User: The target is an SCP2 domain-containing protein from an unclassified Chloroflexota bacterium, possibly just one domain of it.

Target sequence: MENFMVDITVEKLIYVLPKVFIPENAKNTRANIQIIATGTEGGEWGIRIIDHTCSVEEGQIENPDFSLIATTDDILKIFLGELDPLRAYMKGKIQFKGRIKHALEITELFSTNKSQIEAMISIED

Starting minibinder, 65 residues: MSELRRRLLVEILLERYPSVYERAERILERRRRRGRRSEEDREEWQNFLKLLDEIEEEVDRMEAA

Co-folded model of the target and the binder:
Amino acid sequence: MENFMVDITVEKLIYVLPKVFIPENAKNTRANIQIIATGTEGGEWGIRIIDHTCSVEEGQIENPDFSLIATTDDILKIFLGELDPLRAYMKGKIQFKGRIKHALEITELFSTNKSQIEAMISIED
Amino acid sequence: MSELRRRLLVEILLERYPSVYERAERILERRRRRGRRSEEDREEWQNFLKLLDEIEEEVDRMEAA
């Protein structure tokens, strides 16, 4: 009976993304992604993907290939595999600038295994 | 405007390709539950992304007009 809950914020999630990145799914992928989280504990972060590598940075990045704009809760749910990004887009729950295929491809680049993500966040803290 | 693009894309996808959209949703649901995709699902997912890209190109032409 495991009742421990990791306190997950968007900032914590973003900074562990390189640790749950799936390089096999990023073959020939080059993308600069802007994340804009609105609401409580929101902010802006950049994700840079070059082939088999992934890095993250705080703030606005120059000339992003696409931007994902959503509430902090929705961003967390997407990356934790709790919100279907295609359905959310179709219903207007999330907003982005750029090609929709990029937003959908991001779900292929990172593990959505919540237990794995929570474990990585606990190590970083 | 990204909201206009979304509405146009949604309209085209649901009116012209509803069965393709339904299959894409099932592929995502299987990935969410299993953590990965089968080879068959991966191939179909790539075809879906290609269709979306083609639809977005059509929307781009509509917006430029």

What is the site like?

Advisor: The binder's two helices lie against a mostly helical surface. There the target's hydrophobic Leu86, Tyr89, Met90, Ile100 and Leu104 sit among its charged Asp84, Arg87, Arg99, Lys101 and Glu108. All structures and binding effects here come from computation, not experiment.

User: Quick check on R6Y+R37K: gain, loss, or wash?

Advisor: A large predicted loss. In the starting binder, Arg6 on helix 1 rests against target Tyr89 and Gly92 and hydrogen-bonds to the Met90 backbone, while Arg37 in the loop pairs with target Glu108. The mutant cannot be placed reliably, so contacts cannot show which swap is responsible.

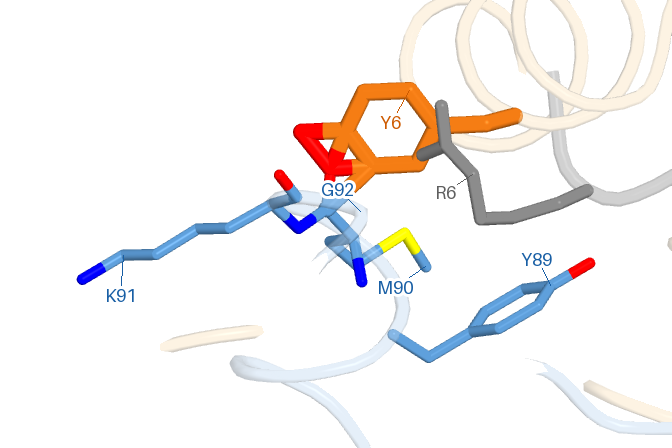
R6Y near target Tyr89, Met90 and Gly92, with the old side chain gray, the new one orange and target residues blue. The close-ups each come from a single predicted structure, whose polar contacts are dashed; the discussion ignores those that don't recur across predictions.

User: What happens to affinity with R6K+E25Q?

Advisor: Predicted affinity falls. The binder shifts, and its Lys6 bonds to the backbone of target Phe96 instead of Met90. Also on helix 1, Gln25 gives up glutamate's salt bridge to target Arg87, and binder Leu13 leaves target Met90. A looser hold around Met90 may contribute.

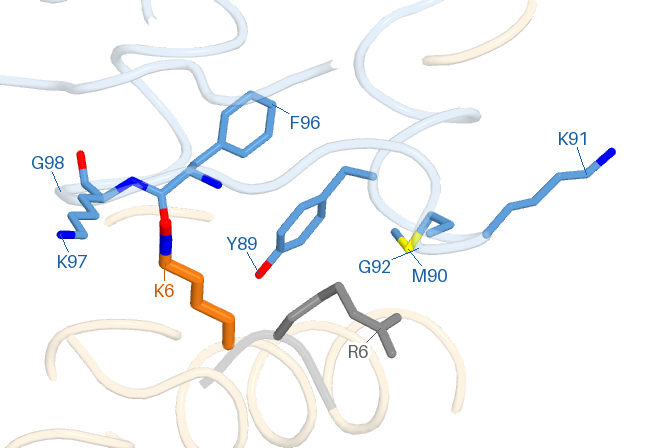
R6K beside target Tyr89, Met90 and Phe96.

User: Would E25L+R42A be worth keeping?

Advisor: Yes, modelled binding improves, and this becomes the running best. Binder Glu25 pairs with target Arg87 but sits near the like-charged Asp84. Leucine instead nestles against target Leu86 and Arg87, plausibly replacing repulsion with nonpolar packing. Binder Leu9 also gains target Tyr89. Position 42, on helix 2, has no lasting contact either way.

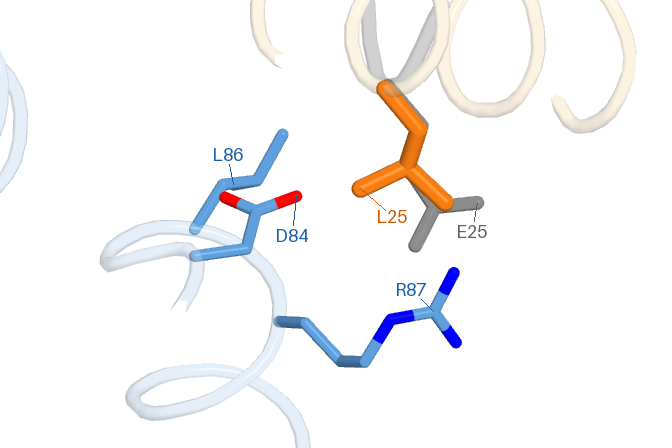
E25L beside target Asp84, Leu86 and Arg87.

User: Where does R26E+E56D stand relative to the running best?

Advisor: About level in the prediction, so it is not adopted. On helix 2, Glu56 touches target Arg99 and Ile100 and bonds to the latter's backbone. The shorter aspartate keeps only Arg99, and the contacts don't explain why that costs so little. Binder position 26 stays off the interface.

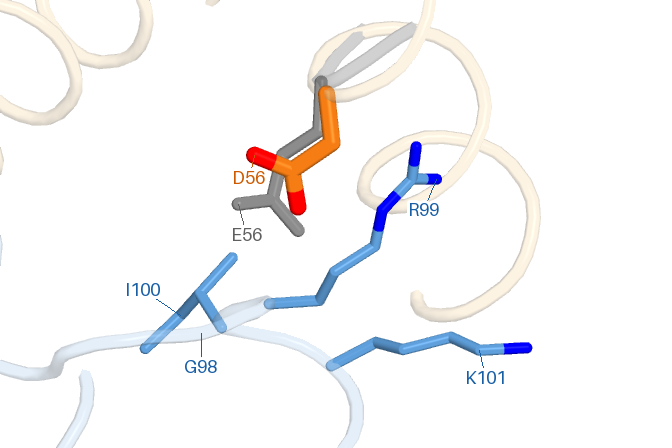
E56D beside target Arg99 and Ile100.

User: V10A+L28H+E29R: gain, loss, or wash?

Advisor: A predicted gain, and all three helix 1 swaps carry forward. Binder Leu28 lies against target Asp84 and Leu86; histidine instead meets Pro85, Leu104 and Glu108, hydrogen-bonding to Thr107 and the Leu104 backbone. A ring that both packs and bonds seems suited to this partly polar patch, though its effect isn't isolated. Binder Ala10 still touches target Met90, position 29 has no stable partner before or after, and binder Arg32 gains bonds to target Ile78 and Thr112.

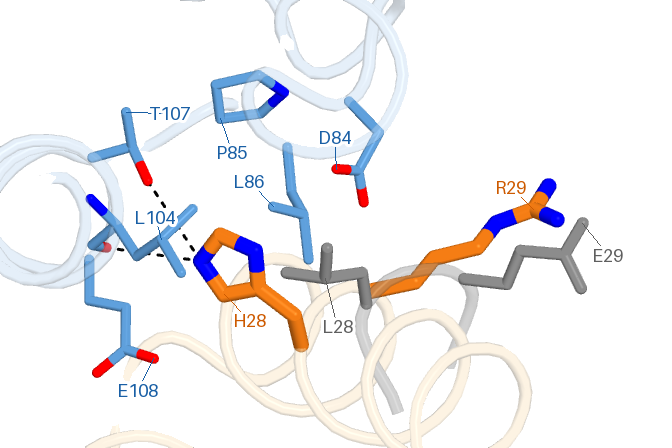
L28H and E29R with target Asp84, Pro85, Leu104, Thr107 and Glu108.

User: How does affinity respond to R6T+L25D?

Advisor: It is predicted to fall sharply. Binder Thr6 keeps target Tyr89 but loses Gly92 and the Met90 backbone bond, probably for lack of reach. Binder Asp25 trades leucine's packing for a salt bridge to target Arg87, putting negative charge back beside Asp84. Binder His28 also loses its bond to target Thr107.

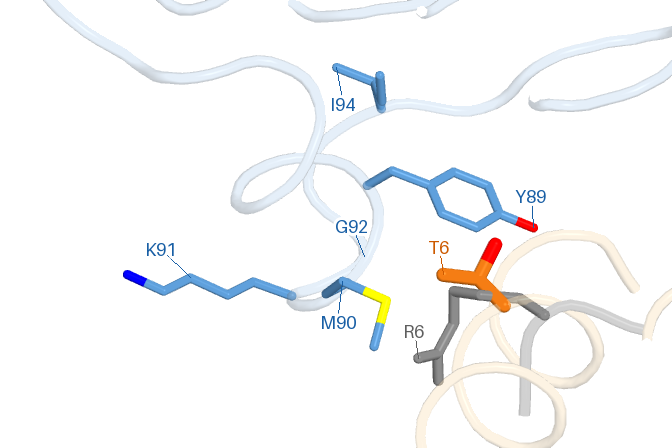
R6T beside target Tyr89, Met90 and Gly92.

User: Is L9A+E22D worth adopting?

Advisor: No, computed binding declines. On helix 1, Leu9 leans on target Ile100, which the small alanine hardly reaches. Binder position 22, previously unengaged, gains a salt bridge to target Arg87 but also approaches Asp84. The binder shifts, and its Arg6 and Leu13 lose their links to target Met90, so the leucine may help seat the helix.

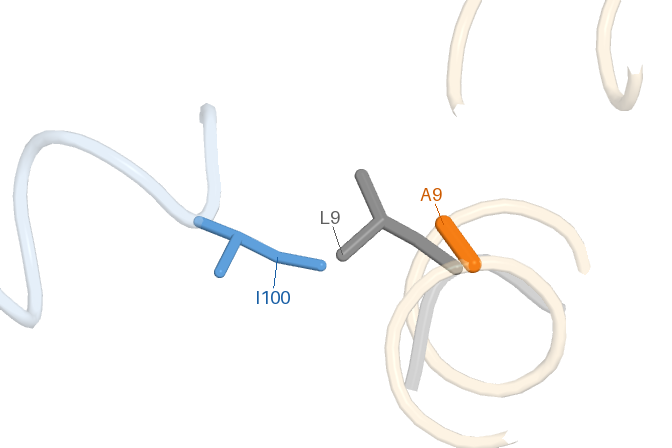
L9A near target Ile100, with the old binder laid onto the new pose.

User: Where does R31K+E56D place against the running best?

Advisor: Behind it, as predicted binding goes. On helix 1, Lys31 preserves arginine's salt bridge to target Glu108 but not its packing. Binder Asp56 keeps the target Ile100 backbone bond this time but loses the Arg99 salt bridge, and binder Leu25 comes away from target Leu86 and Arg87. Since E56D appears in a level mutant earlier, R31K is a suspect, although the backgrounds differ.

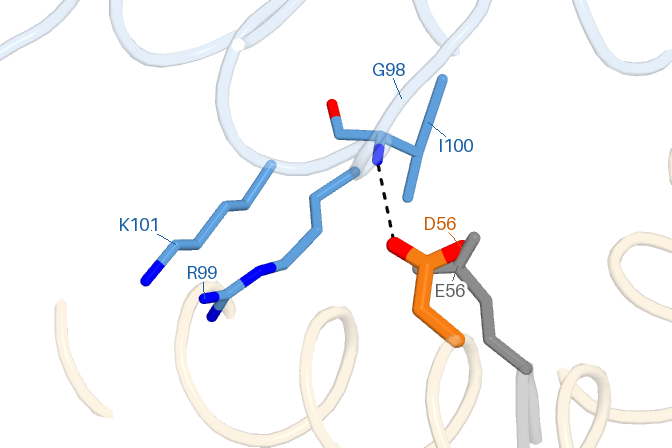
E56D with target Arg99, Ile100 and Lys101.

User: Is L52E+E56D a gain, a loss, or a wash?

Advisor: A heavy computed loss, with no dependable bound arrangement. Leu52 on helix 2 only grazes target Ile100 and Leu104, yet a carboxylate beside those nonpolar groups would probably be costly to strip of water. Shortening binder Glu56 may also disturb its hold on target Arg99 and Ile100.

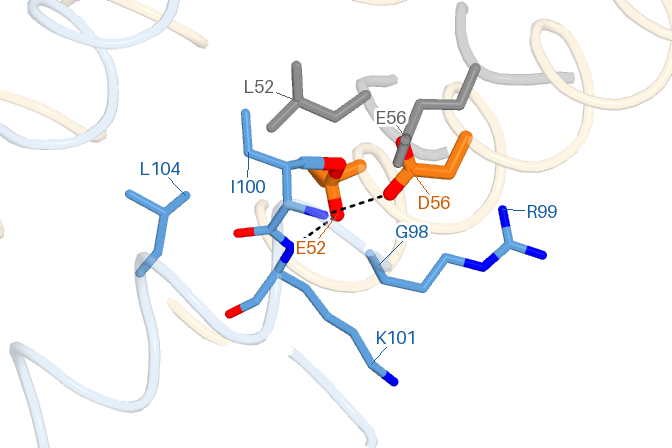
L52E and E56D near target Arg99, Ile100 and Leu104.

User: What does R32V+F48K do to affinity?

Advisor: Modelled affinity drops steeply. Arg32 on helix 1 bonds to target Thr112 and the Ile78 backbone, whereas valine merely brushes Thr107 and Glu108. Phe48 on helix 2 covers target Leu86, whereas lysine finds no regular partner. Losing the polar anchor, the hydrophobic cover or both could account for it.

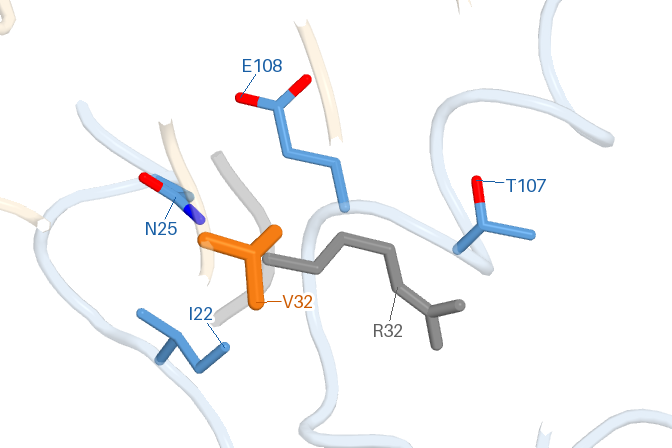
R32V near target Thr107 and Glu108, with the old binder laid onto the new pose.

User: Would R6W+H28M be worth keeping for binding?

Advisor: No, binding is expected to be far weaker. Binder Trp6 spreads over target Tyr89 through Gly92 but lacks the Met90 backbone bond. Binder Met28 touches target Pro85, Leu86 and Leu104 without histidine's hydrogen bonds, and binder Arg32 and Trp45 lose bonds too. Nonpolar bulk appears a poor substitute for these polar links.

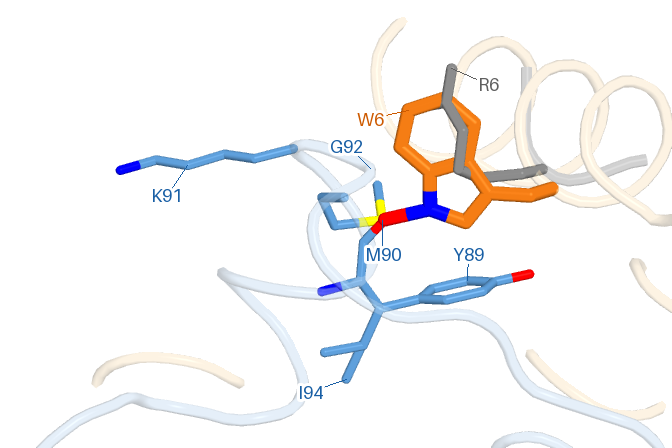
R6W beside target Tyr89, Met90, Lys91 and Gly92.

User: How does R37Y+E56Y compare with the running best?

Advisor: It trails in predicted binding. In the binder's loop, Tyr37 touches and hydrogen-bonds to target Glu108, replacing arginine's salt bridge. Binder Tyr56 keeps the target Ile100 backbone bond and adds one to Tyr89, but cannot form a salt bridge with Arg99. Binder Arg31 also loses its bridge to target Glu108, suggesting that the new bonds don't repay the lost charge pairs.

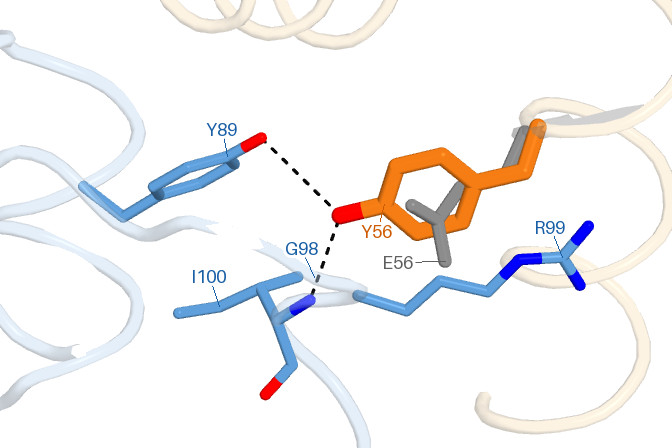
E56Y with target Tyr89, Arg99 and Ile100.

User: Quick check on L13Y+D53N: gain, loss, or wash?

Advisor: A large modelled loss. On helix 1, Tyr13 meets target Met90 as leucine does, but binder Leu14 loses that contact, perhaps through crowding. On helix 2, Asp53 forms a salt bridge with target Lys101, while neutral asparagine only skims Arg99. Either change could matter.

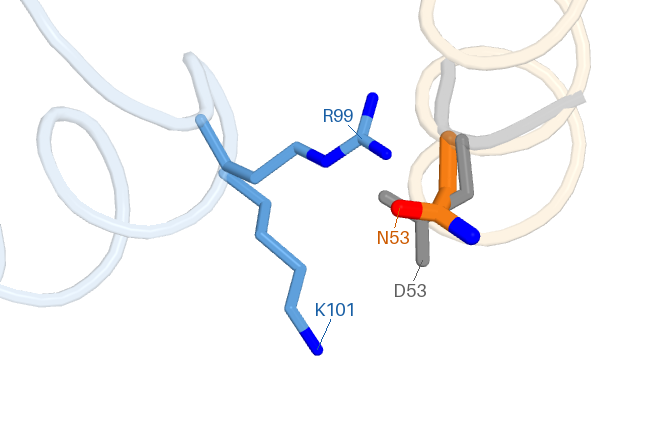
D53N near target Arg99 and Lys101.

User: What happens to affinity when R6Y+G35P+E56G is introduced?

Advisor: Predicted affinity plunges, and no trustworthy placement emerges. Binder Arg6 and Glu56, which bond to the backbones of target Met90 and Ile100 respectively, are both gone. Glycine may also destabilize helix 2, and proline could restrict the loop, where Gly35 has no persistent target contact. These possibilities can't be separated.

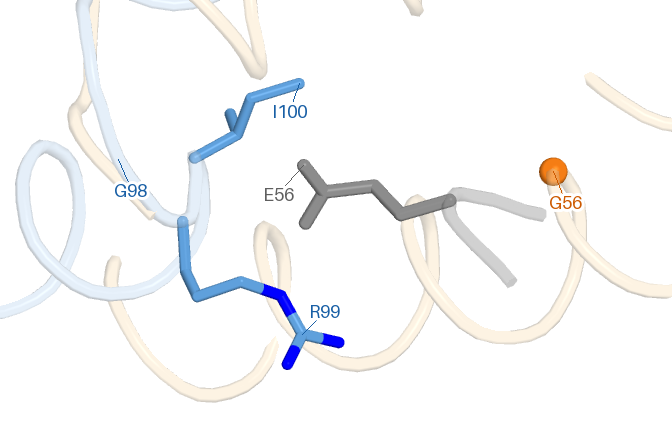
E56G near target Arg99 and Ile100, with the mutant laid onto the earlier design's pose.

User: Does R6L+L25N merit keeping?

Advisor: No, computed binding is much worse. Binder Leu6 has no side-chain donor for the target Met90 backbone, and binder Asn25 puts a polar amide where leucine lies against target Leu86 and Arg87. That is chemical inference only, since the mutant's position on the target is uncertain.

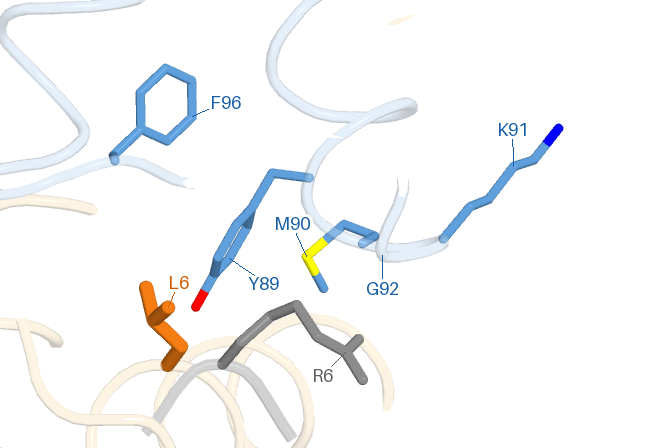
R6L near target Tyr89, Met90 and Gly92.

User: Where does L14F+Y21F stand?

Advisor: Roughly level in modelled binding, so the running best stays. On helix 1, Phe14 keeps target Met90 and adds Lys91, while binder Phe21 holds target Leu86 and Met90 without tyrosine's hydroxyl. This patch seems to tolerate other hydrophobic shapes. Any benefit may be offset as binder His28 sheds some packing and binder Asp53 loses its bridge to target Lys101.

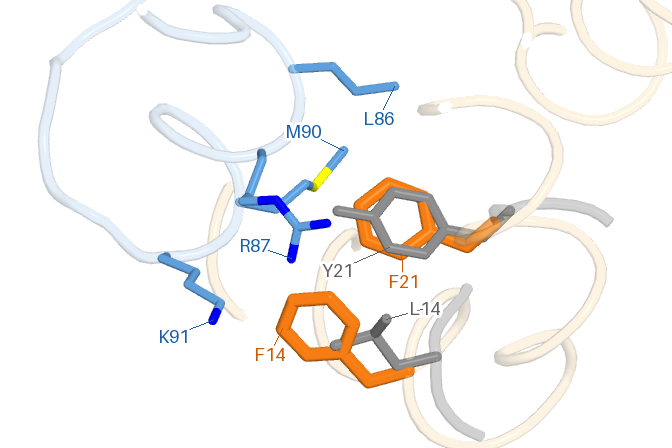
L14F and Y21F with target Leu86, Met90 and Lys91.

User: And R5H+Y21M: gain, loss, or wash?

Advisor: A predicted gain, making this the running best. On helix 1, Arg5 scarcely meets target Tyr89, whereas histidine sits against it and forms a hydrogen bond. Binder Met21 retains tyrosine's contacts with target Leu86 and Met90. Binder Met1 also joins target Tyr89 and pairs backbone to backbone with Phe96, though binder Arg6 leaves target Gly92. A better-seated N-terminus is a plausible cause, but either swap could contribute.

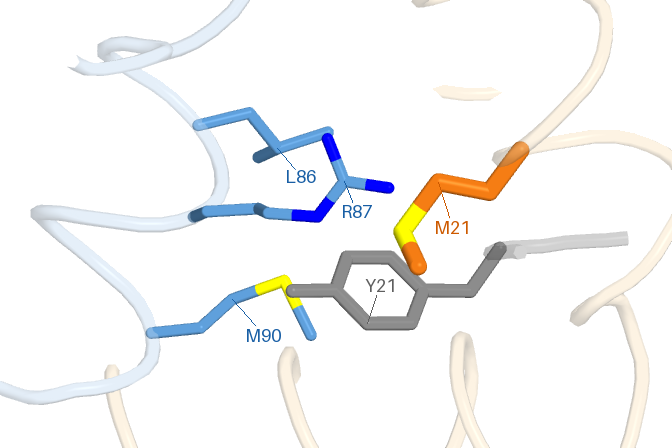
Y21M beside target Leu86, Arg87 and Met90.

User: Which design is best overall?

Advisor: The one carrying R5H+V10A+Y21M+E25L+L28H+E29R+R42A. It is predicted to bind far better than the start, with a confidently modelled interface.

Its sequence: MSELHRRLLAEILLERYPSVMERALRIHRRRRRRGRRSEEDAEEWQNFLKLLDEIEEEVDRMEAA

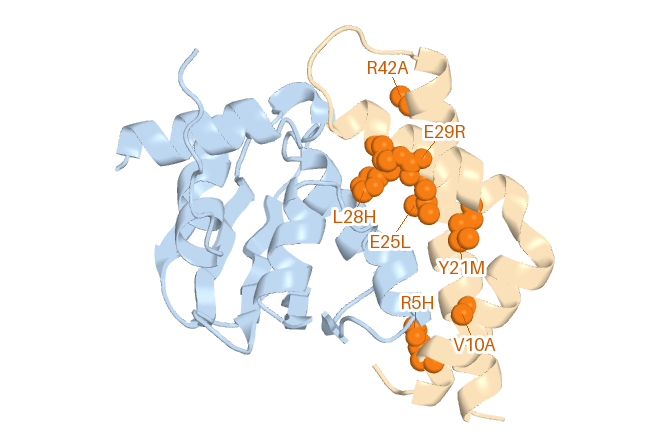
The whole final complex, with the target pale blue, the binder pale orange and side chains that differ from the start as orange spheres.

User: What does this target want from a binder?

Advisor: The predictions favor a hydrophobic center edged with hydrogen bonds and matched charges, though no swap appears alone, so each position's role is inferred. In the center, binder Leu9, Ala10, Leu13, Leu14, Met21 and Leu25 cover the target's Leu86, Tyr89, Met90 and Ile100, while binder Trp45, Phe48, Leu49 and Leu52 extend that cover to target Leu104. Binder positions 10, 14 and 21 accept other nonpolar side chains.

At the edges, they favor side chains that both pack and hydrogen-bond: binder His5 at target Tyr89, binder Arg6 at the target Met90 backbone, binder His28 at target Leu104 and Thr107, and binder Arg32 reaching the target Ile78 backbone. The binder's acidic Asp53, Glu56 and Asp60 complement target Arg99 and Lys101, and its Arg31 pairs with target Glu108.

Within the binder, the predictions argue against replacing Arg6, shrinking Leu9 or Arg32, putting charge at 48 or 52, neutralizing 53 or 56, and placing an acid at 25 beside target Asp84.